Mutations in a minibinder directed at a Bacteroidaceae DUF3244 domain-containing protein

The site posed a mixed chemical problem: an exposed strand edge offered backbone hydrogen bonds, while the neighbouring helix and sheet presented aromatic and aliphatic side chains among polar ones. The target was a DUF3244 domain-containing protein from Bacteroidaceae, possibly a single domain of it, and the binder was a 63-residue miniprotein. All structures, and all judgments of whether a mutation helped binding, were computed rather than measured.

Target sequence: MKTKLITLLCVLMSISFCFAQSKDEIEMIKVIKQEGNVVPSSLMEEPRAFLHQPWLSVSLPESKEAVISVQNQLNGRIVYQQAYFHVQGMMIDLSGMPAGTYQLRIEMDGTVYTGTFRL

Starting binder sequence: SEVLMVLAMPYRGRNYEVRVERDEDGYLWVAIYDEQGNRLTRARFDPDDSFYDVLSEAVRGLN

Co-folded model of the target and the binder:
């Protein structure tokens, strides 16, 4: 029955919308580093990130391989870096990190996205 | 139960997995699993709940 598939899609959209309930969405800027990195005209192909302290949350458009890093912009230290496989997103606990400006970097499918946030 | 969403959650030096699950009665849960696939805790996620509040509740269930 098609209703169950539609319901599943609506629930997945609702979960993604739960991240979007935060008005602290981090503006991500695409940085194209590799030739052949074709960007279809789909906004659903881009990761989204949200700051809801103490959580940095990242939503991937689908279950994908991604490398996530967070860098303190004052001293250049990478305070978090991890590769992920087959996940739809991640929740990163930022408690204990000093106040300041940080850069989030998401590398996915040969494309790099960066965003800046403040703690 | 049916797994709807899988999130990685590195937390306090361990790598957890957060799953949003639907049980056979249709209720949603935010559940936290360890690296071995054991469910450590869960909290019910109702339609009007803040996901972050539910996750925080589940995280408080970790010891």
């Amino acid at each position: 029955m098609k209703t169950k598939l539609i319901t599943l899609l609506c629930v997945l959209m609702s979960i993604s919308f739960c991240f979007a309930q935060s008005k602290d969405e981090i503006e991500m800027i695409k940085v194209i580093k590799q030739e052949g990195n074709v960007v279809p005209s789909s906004l659903m192909e881009e990761p989204r990130a949200f700051l809801h302290q103490p959580w940095l949350s990242v939503s991937l458009p689908e279950s994908k391989e991604a490398v996530i890093s967070v860098q303190n912009q004052l001293n250049g230290r990478i305070v978090y870096q991890q590769a992920y496989f087959h996940v739809q997103g991640m929740m990163i606990d930022l408690s204990g990190m000093p106040a300041g400006t940080y850069q989030l970097r998401i590398e996915m499918d040969g494309t790099v996205y960066t965003g800046t946030f403040r703690l | 139960s049916e797994v709807l969403m899988v999130l990685a959650m590195p937390y306090r030096g361990r790598n957890y997995e957060v799953r949003v699950e639907r049980d056979e009665d249709g209720y949603l849960w935010v559940a936290i699993y360890d690296e071995q696939g054991n469910r450590l805790t869960r909290a019910r996620f109702d339609p009007d709940d803040s996901f972050y509040d539910v996750l925080s509740e589940a995280v408080r269930g970790l010891n």

In the starting model, the binder's first strand paired with target Gly89 and Met91, and its helix lay against target Phe19, Trp55 and Met91. Each variant was made from the template, meaning the best design at that point, and compared with it.

The p.Ala8Ile mutation altered a first-strand residue that touched target Tyr84 and Met90 and made the backbone pairing with Gly89 and Met91. Benchmarked against the template, the variant ranked lower for predicted binding. Isoleucine kept the pairing and Tyr84 but exchanged Met90 for Val87, and binder Val6 lost its hydrogen bond to target Gln88. The branched side chain was probably too bulky here.

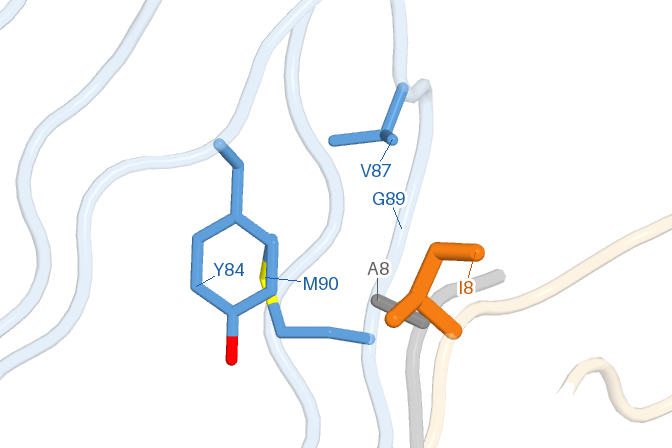
The p.Ala8Ile site with target Tyr84, Val87, Gly89 and Met90, showing the old side chain in gray, the new one in orange and target residues in blue. The close-ups each come from a single predicted structure, whose polar contacts are dashed; the description keeps to bonds found in a majority of the models.

In the binder helix, p.Phe51Asp replaced a ring lying against target Cys18, Phe19 and Met91. Modelled binding dropped. Aspartate only grazed target Ser14, suggesting that a short, charged side chain could not cover this nonpolar patch.

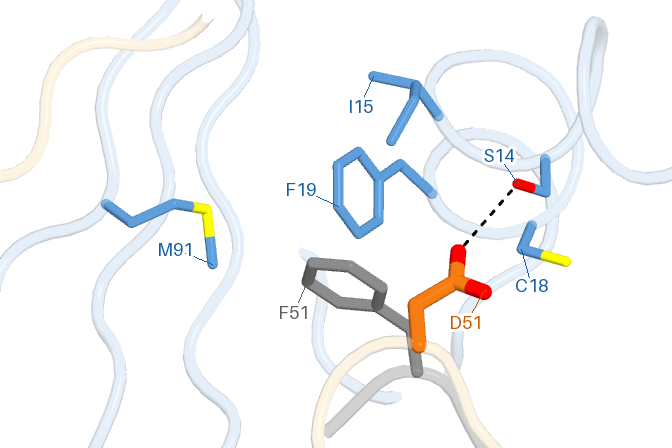
The p.Phe51Asp site with target Ser14, Cys18, Phe19 and Met91.

The p.Arg22Met mutation changed a second-strand residue with no persistent target contact. With it applied, binding was predicted to go up, and the variant became the template. Methionine made no lasting contact either, so the interface did not explain the gain.

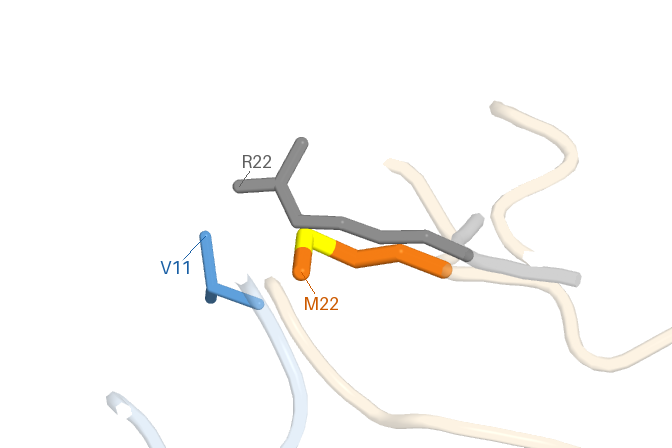
The p.Arg22Met site with target Val11.

In the first strand, p.Leu7Ile altered a residue resting on target Ile15, Phe19, Gly89 and Met91. The variant ranked above the template for predicted binding and was carried forward. Isoleucine kept Ile15, Phe19 and Met91 and reached Met90, although some contacts elsewhere disappeared, including the hydrogen bond from binder Asn15 to target Gln82. Its β-branched shape may have favored the strand conformation while still fitting between the target's helix and strand.

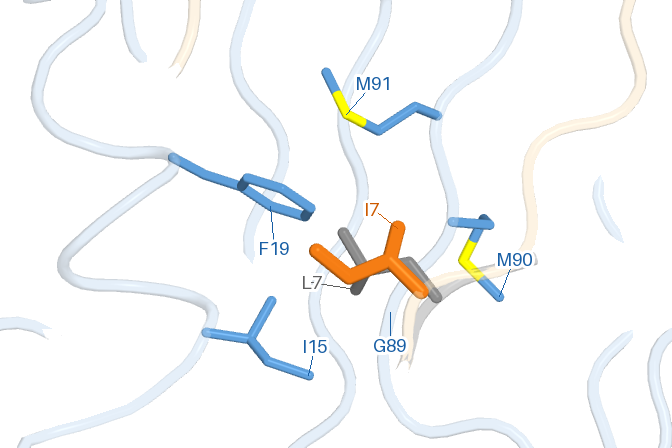
The p.Leu7Ile site with target Ile15, Phe19, Gly89, Met90 and Met91.

Further along that strand, p.Pro10His replaced a proline touching target Tyr80. Binding rose in the model, and this variant became the template, now carrying p.Leu7Ile/p.Pro10His/p.Arg22Met. Histidine retained Tyr80 and formed backbone hydrogen bonds with target Met91 and Asp93. Proline lacks an amide hydrogen, so its removal probably allowed the strand pairing to extend; the imidazole itself may have mattered less.

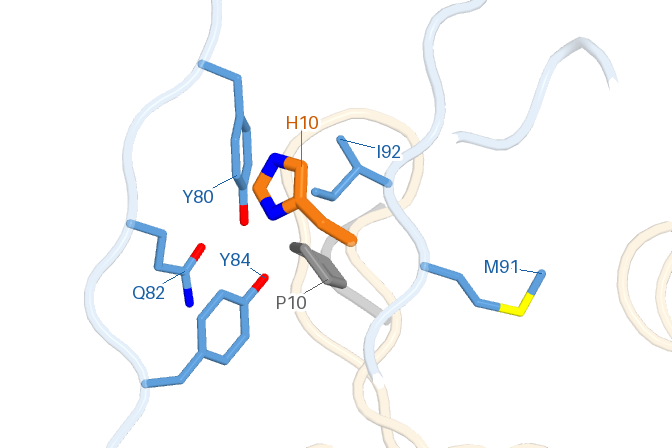
The p.Pro10His site with target Tyr80, Gln82, Tyr84, Met91 and Ile92.

The p.Tyr52Leu mutation removed a helix residue that hydrogen-bonded to the backbone of target Phe19 and contacted Phe19, Gln21, Ser22, His52, Trp55 and Met91. With this change, binding was expected to fall sharply. Leucine reached only target His52, and the binder moved on the target. Both the ring's breadth and its hydroxyl were lost, and either could have accounted for the decline.

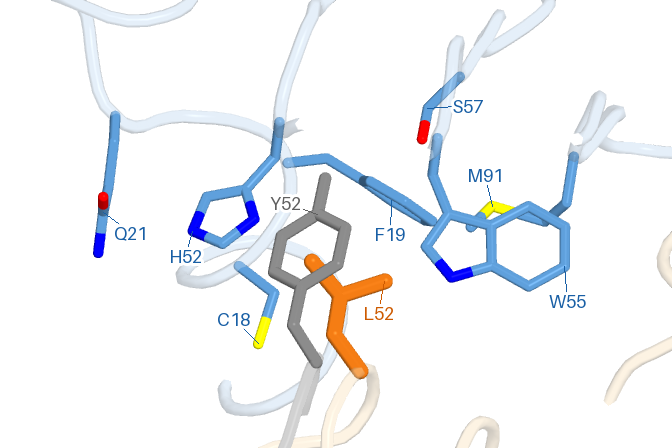
The p.Tyr52Leu site with target Phe19, Gln21, His52, Trp55 and Met91.

In the third strand, p.Tyr27Pro changed a residue that made no consistent contact with the target. The variant ranked about level with the template for predicted binding and was not retained. Proline also stayed off the interface, and a new backbone hydrogen bond from binder Arg12 to target Asp93 brought no evident benefit.

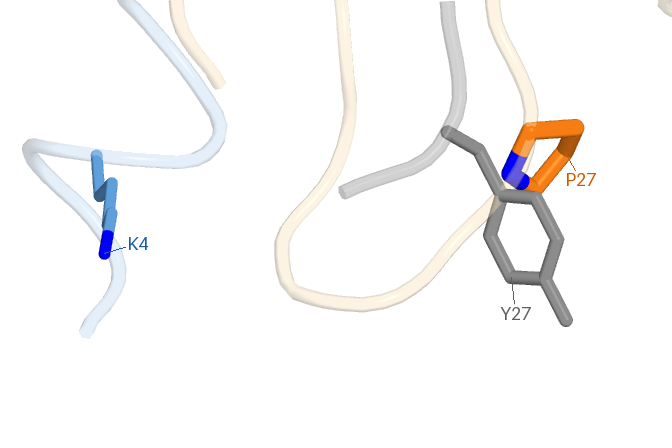
The p.Tyr27Pro site with target Lys4.

The p.Ile7Tyr mutation replaced the first-strand isoleucine, which in this template touched target Ile15, Phe19, Gly89, Met90 and Met91. Modelled binding dropped steeply. Tyrosine contacted Phe19, Gln88 and Gly89 but lost Ile15 and both methionines as the binder repositioned. A space that accepted leucine and isoleucine was apparently unsuited to a long ring with a polar tip.

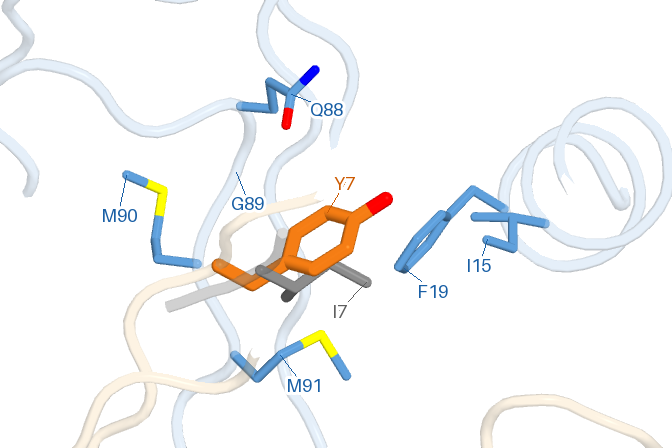
The p.Ile7Tyr site with target Ile15, Phe19, Gln88, Gly89, Met90 and Met91.

In the same strand, p.Met9His altered a side chain resting on target Trp55. With this mutation, binding was predicted to go down markedly. Histidine touched target Met91 instead, and binder Tyr11 also lost Trp55. The polar imidazole was probably a poor substitute for a hydrophobic group beside the indole.

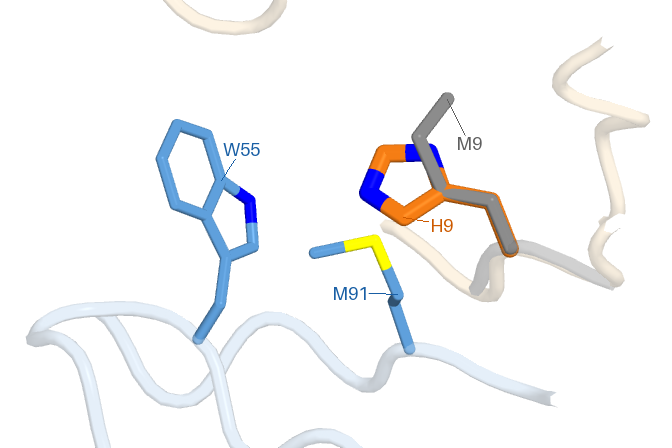
The p.Met9His site with target Trp55 and Met91.

The p.Leu28Asn mutation changed a third-strand residue without a stable target contact. Compared with the template, the variant ranked far lower for predicted binding. Asparagine touched target Val11, but the binding geometry changed: binder Met5 lost target Met13 and Cys18, and binder Ile7 lost target Ile15. Leucine may have supported the binder's own hydrophobic packing, which a polar amide would disturb.

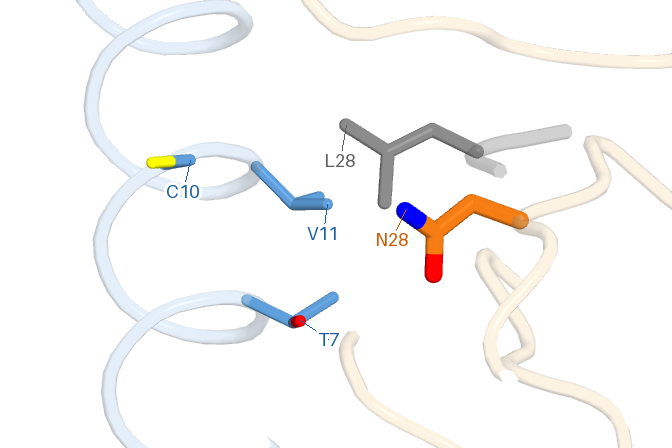
The p.Leu28Asn site with target Thr7, Cys10 and Val11.

Nearby, p.Gly26Trp placed a large ring at a third-strand position that had no regular partner on the target. Binding held roughly steady in the model, and the template was kept. Tryptophan met target Lys4 while binder Met5 lost target Met13, so the added peripheral contact yielded no net gain.

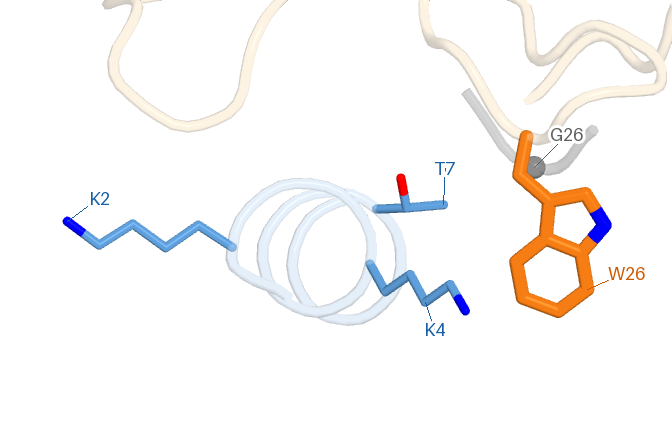
The p.Gly26Trp site with target Lys2, Lys4 and Thr7.

The p.Leu28Phe mutation again replaced the third-strand leucine that lacked lasting target contacts. With it applied, binding was expected to stay about flat, and it was not adopted. Phenylalanine reached target Leu5, Leu8 and Leu12. Taken with the asparagine result, this suggested that hydrophobic character mattered more at this position than extra target contact.

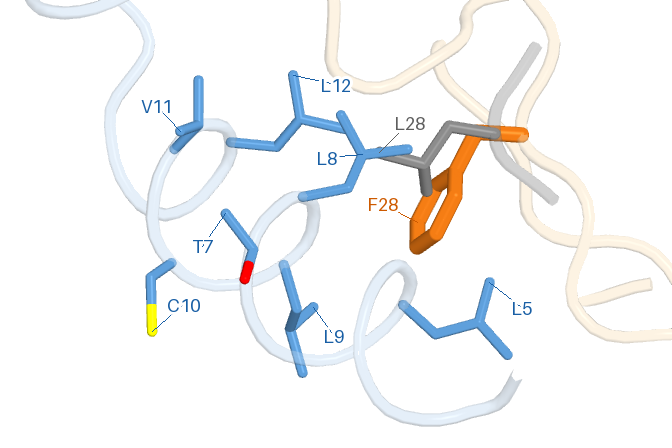
The p.Leu28Phe site with target Leu5, Leu8, Val11 and Leu12.

In a binder loop, p.Asp49Asn neutralized a residue that only brushed target Gln21. The variant ranked about equally with the template for predicted binding and was set aside. Asparagine held no persistent contact, and the charge here seemed to contribute little.

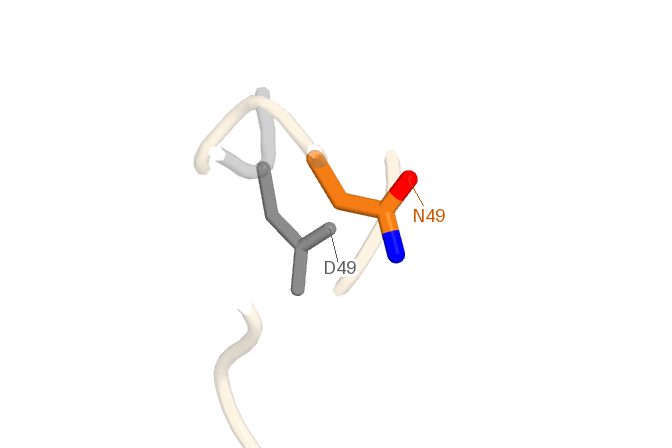
The p.Asp49Asn site, with no target residue close enough to be drawn.

The p.Asn15His mutation altered a second-strand residue that by then made only marginal contact with target Gln82. Modelled binding was essentially unchanged, as was the choice of template. Histidine settled against Gln82, but this contact at the polar rim was apparently worth little.

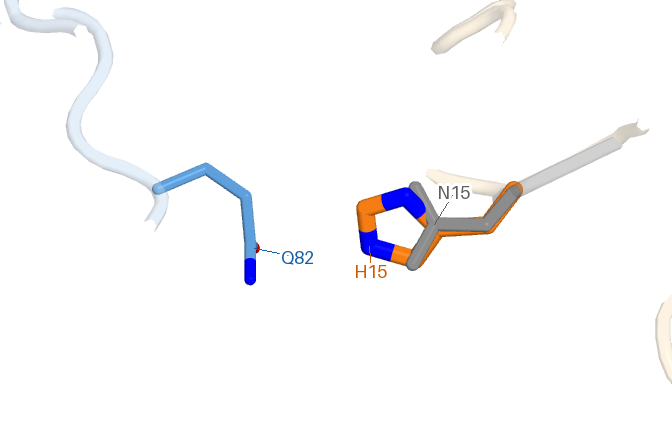
The p.Asn15His site with target Gln82.

In the helix, p.Phe51His replaced the residue that covered target Cys18, Phe19 and Met91 and made a backbone hydrogen bond to Gln21. With this substitution, binding was predicted to fall substantially. Histidine lay against target Ser14 and Ile15 instead, and the binder was displaced. As with aspartate, a more polar group abandoned the patch, suggesting that a ring alone was insufficient without hydrophobicity.

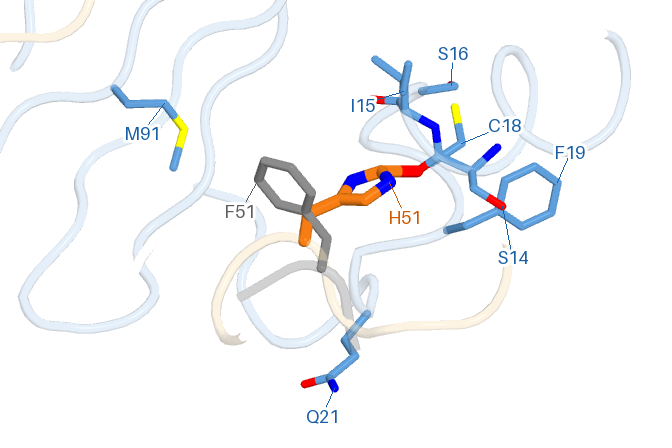
The p.Phe51His site with target Ser14, Ile15, Cys18, Phe19, Gln21 and Met91.

The p.Met9Phe mutation changed the first-strand methionine that contacted target Trp55. Benchmarked against the template, the variant ranked about the same for predicted binding and was not carried forward. Phenylalanine touched both Trp55 and Met91 of the target, while binder Tyr11 and Tyr52 lost Trp55. Unlike histidine, it preserved a nonpolar contact with the indole, which may explain why it was tolerated.

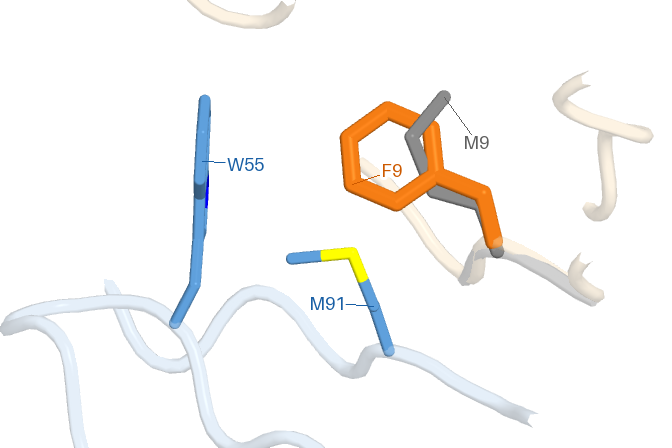
The p.Met9Phe site with target Trp55 and Met91.

In the third strand, p.Tyr27Leu replaced the tyrosine that had no sustained target contact. Computed binding held about steady, and the template stood. Leucine likewise remained clear of the target, consistent with the tolerance of proline here.

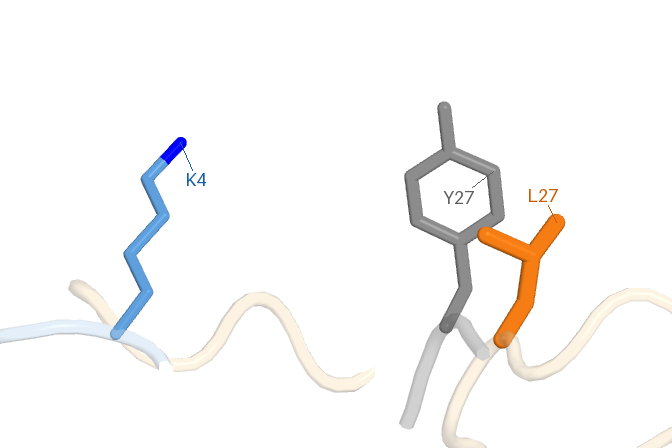
The p.Tyr27Leu site with target Lys4.

The p.Ala8Asp mutation altered the first-strand alanine that touched target Tyr84 and Met90 and paired with Gly89 and Met91. With it applied, binding was expected to go down sharply. The backbone bonds survived, but both side-chain contacts vanished, and binder Met5 and Ile7 lost contacts with the target's helical region. Considered alongside isoleucine, aspartate suggested that this spot suited a side chain both small and nonpolar.

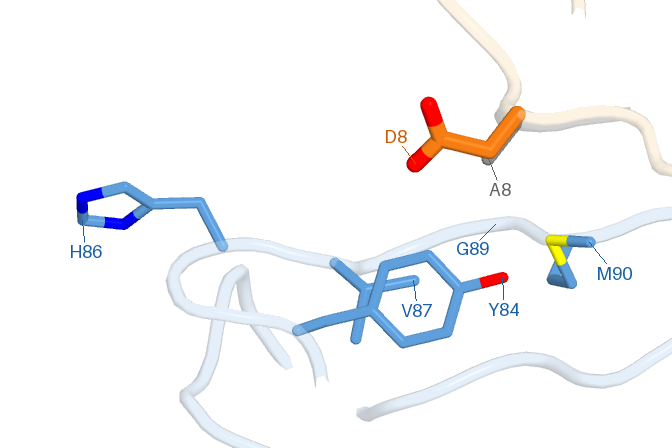
The p.Ala8Asp site with target Tyr84, Val87, Gly89 and Met90.

The best design overall was p.Leu7Ile/p.Pro10His/p.Arg22Met. It ranked far above the starting binder for predicted binding, and its interface was modelled with confidence.

Final binder sequence: SEVLMVIAMHYRGRNYEVRVEMDEDGYLWVAIYDEQGNRLTRARFDPDDSFYDVLSEAVRGLN

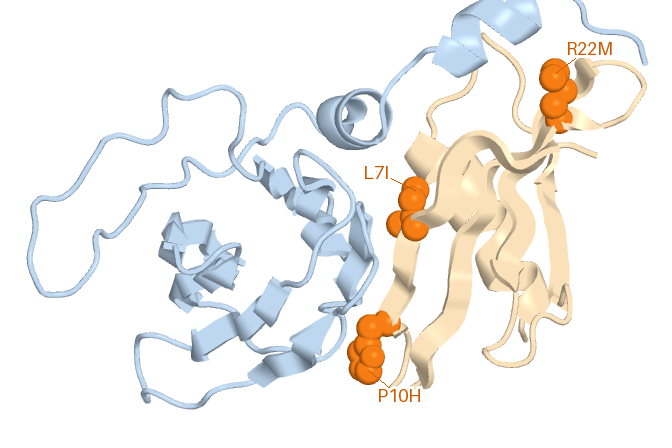
The whole final complex, with the target in pale blue, the binder in pale orange and the side chains that differ from the start as orange spheres.

The predictions favored a binder that paired a strand with target Gly89, Met91 and Asp93 and covered the adjoining hydrophobic surface. Along that binder strand, they favored isoleucine at position 7 against target Ile15 and Phe19, small nonpolar alanine at 8, methionine or phenylalanine at 9 against target Trp55, and a residue with a free backbone amide, here histidine, at 10. In the binder helix, they favored Phe51 over target Cys18, Phe19 and Met91, and Tyr52 spanning target Phe19 to Trp55. Binder Met5, Tyr11 and Leu55 also lined the interface but were not varied.

Away from the main contacts, the models preferred methionine to arginine at binder position 22 and a hydrophobic residue at 28, and were largely indifferent to the changes tried at 15, 26, 27 and 49. They argued against tyrosine at 7, extra bulk or charge at 8, proline at 10, leucine at 52, and polar replacements at 9, 28 and 51.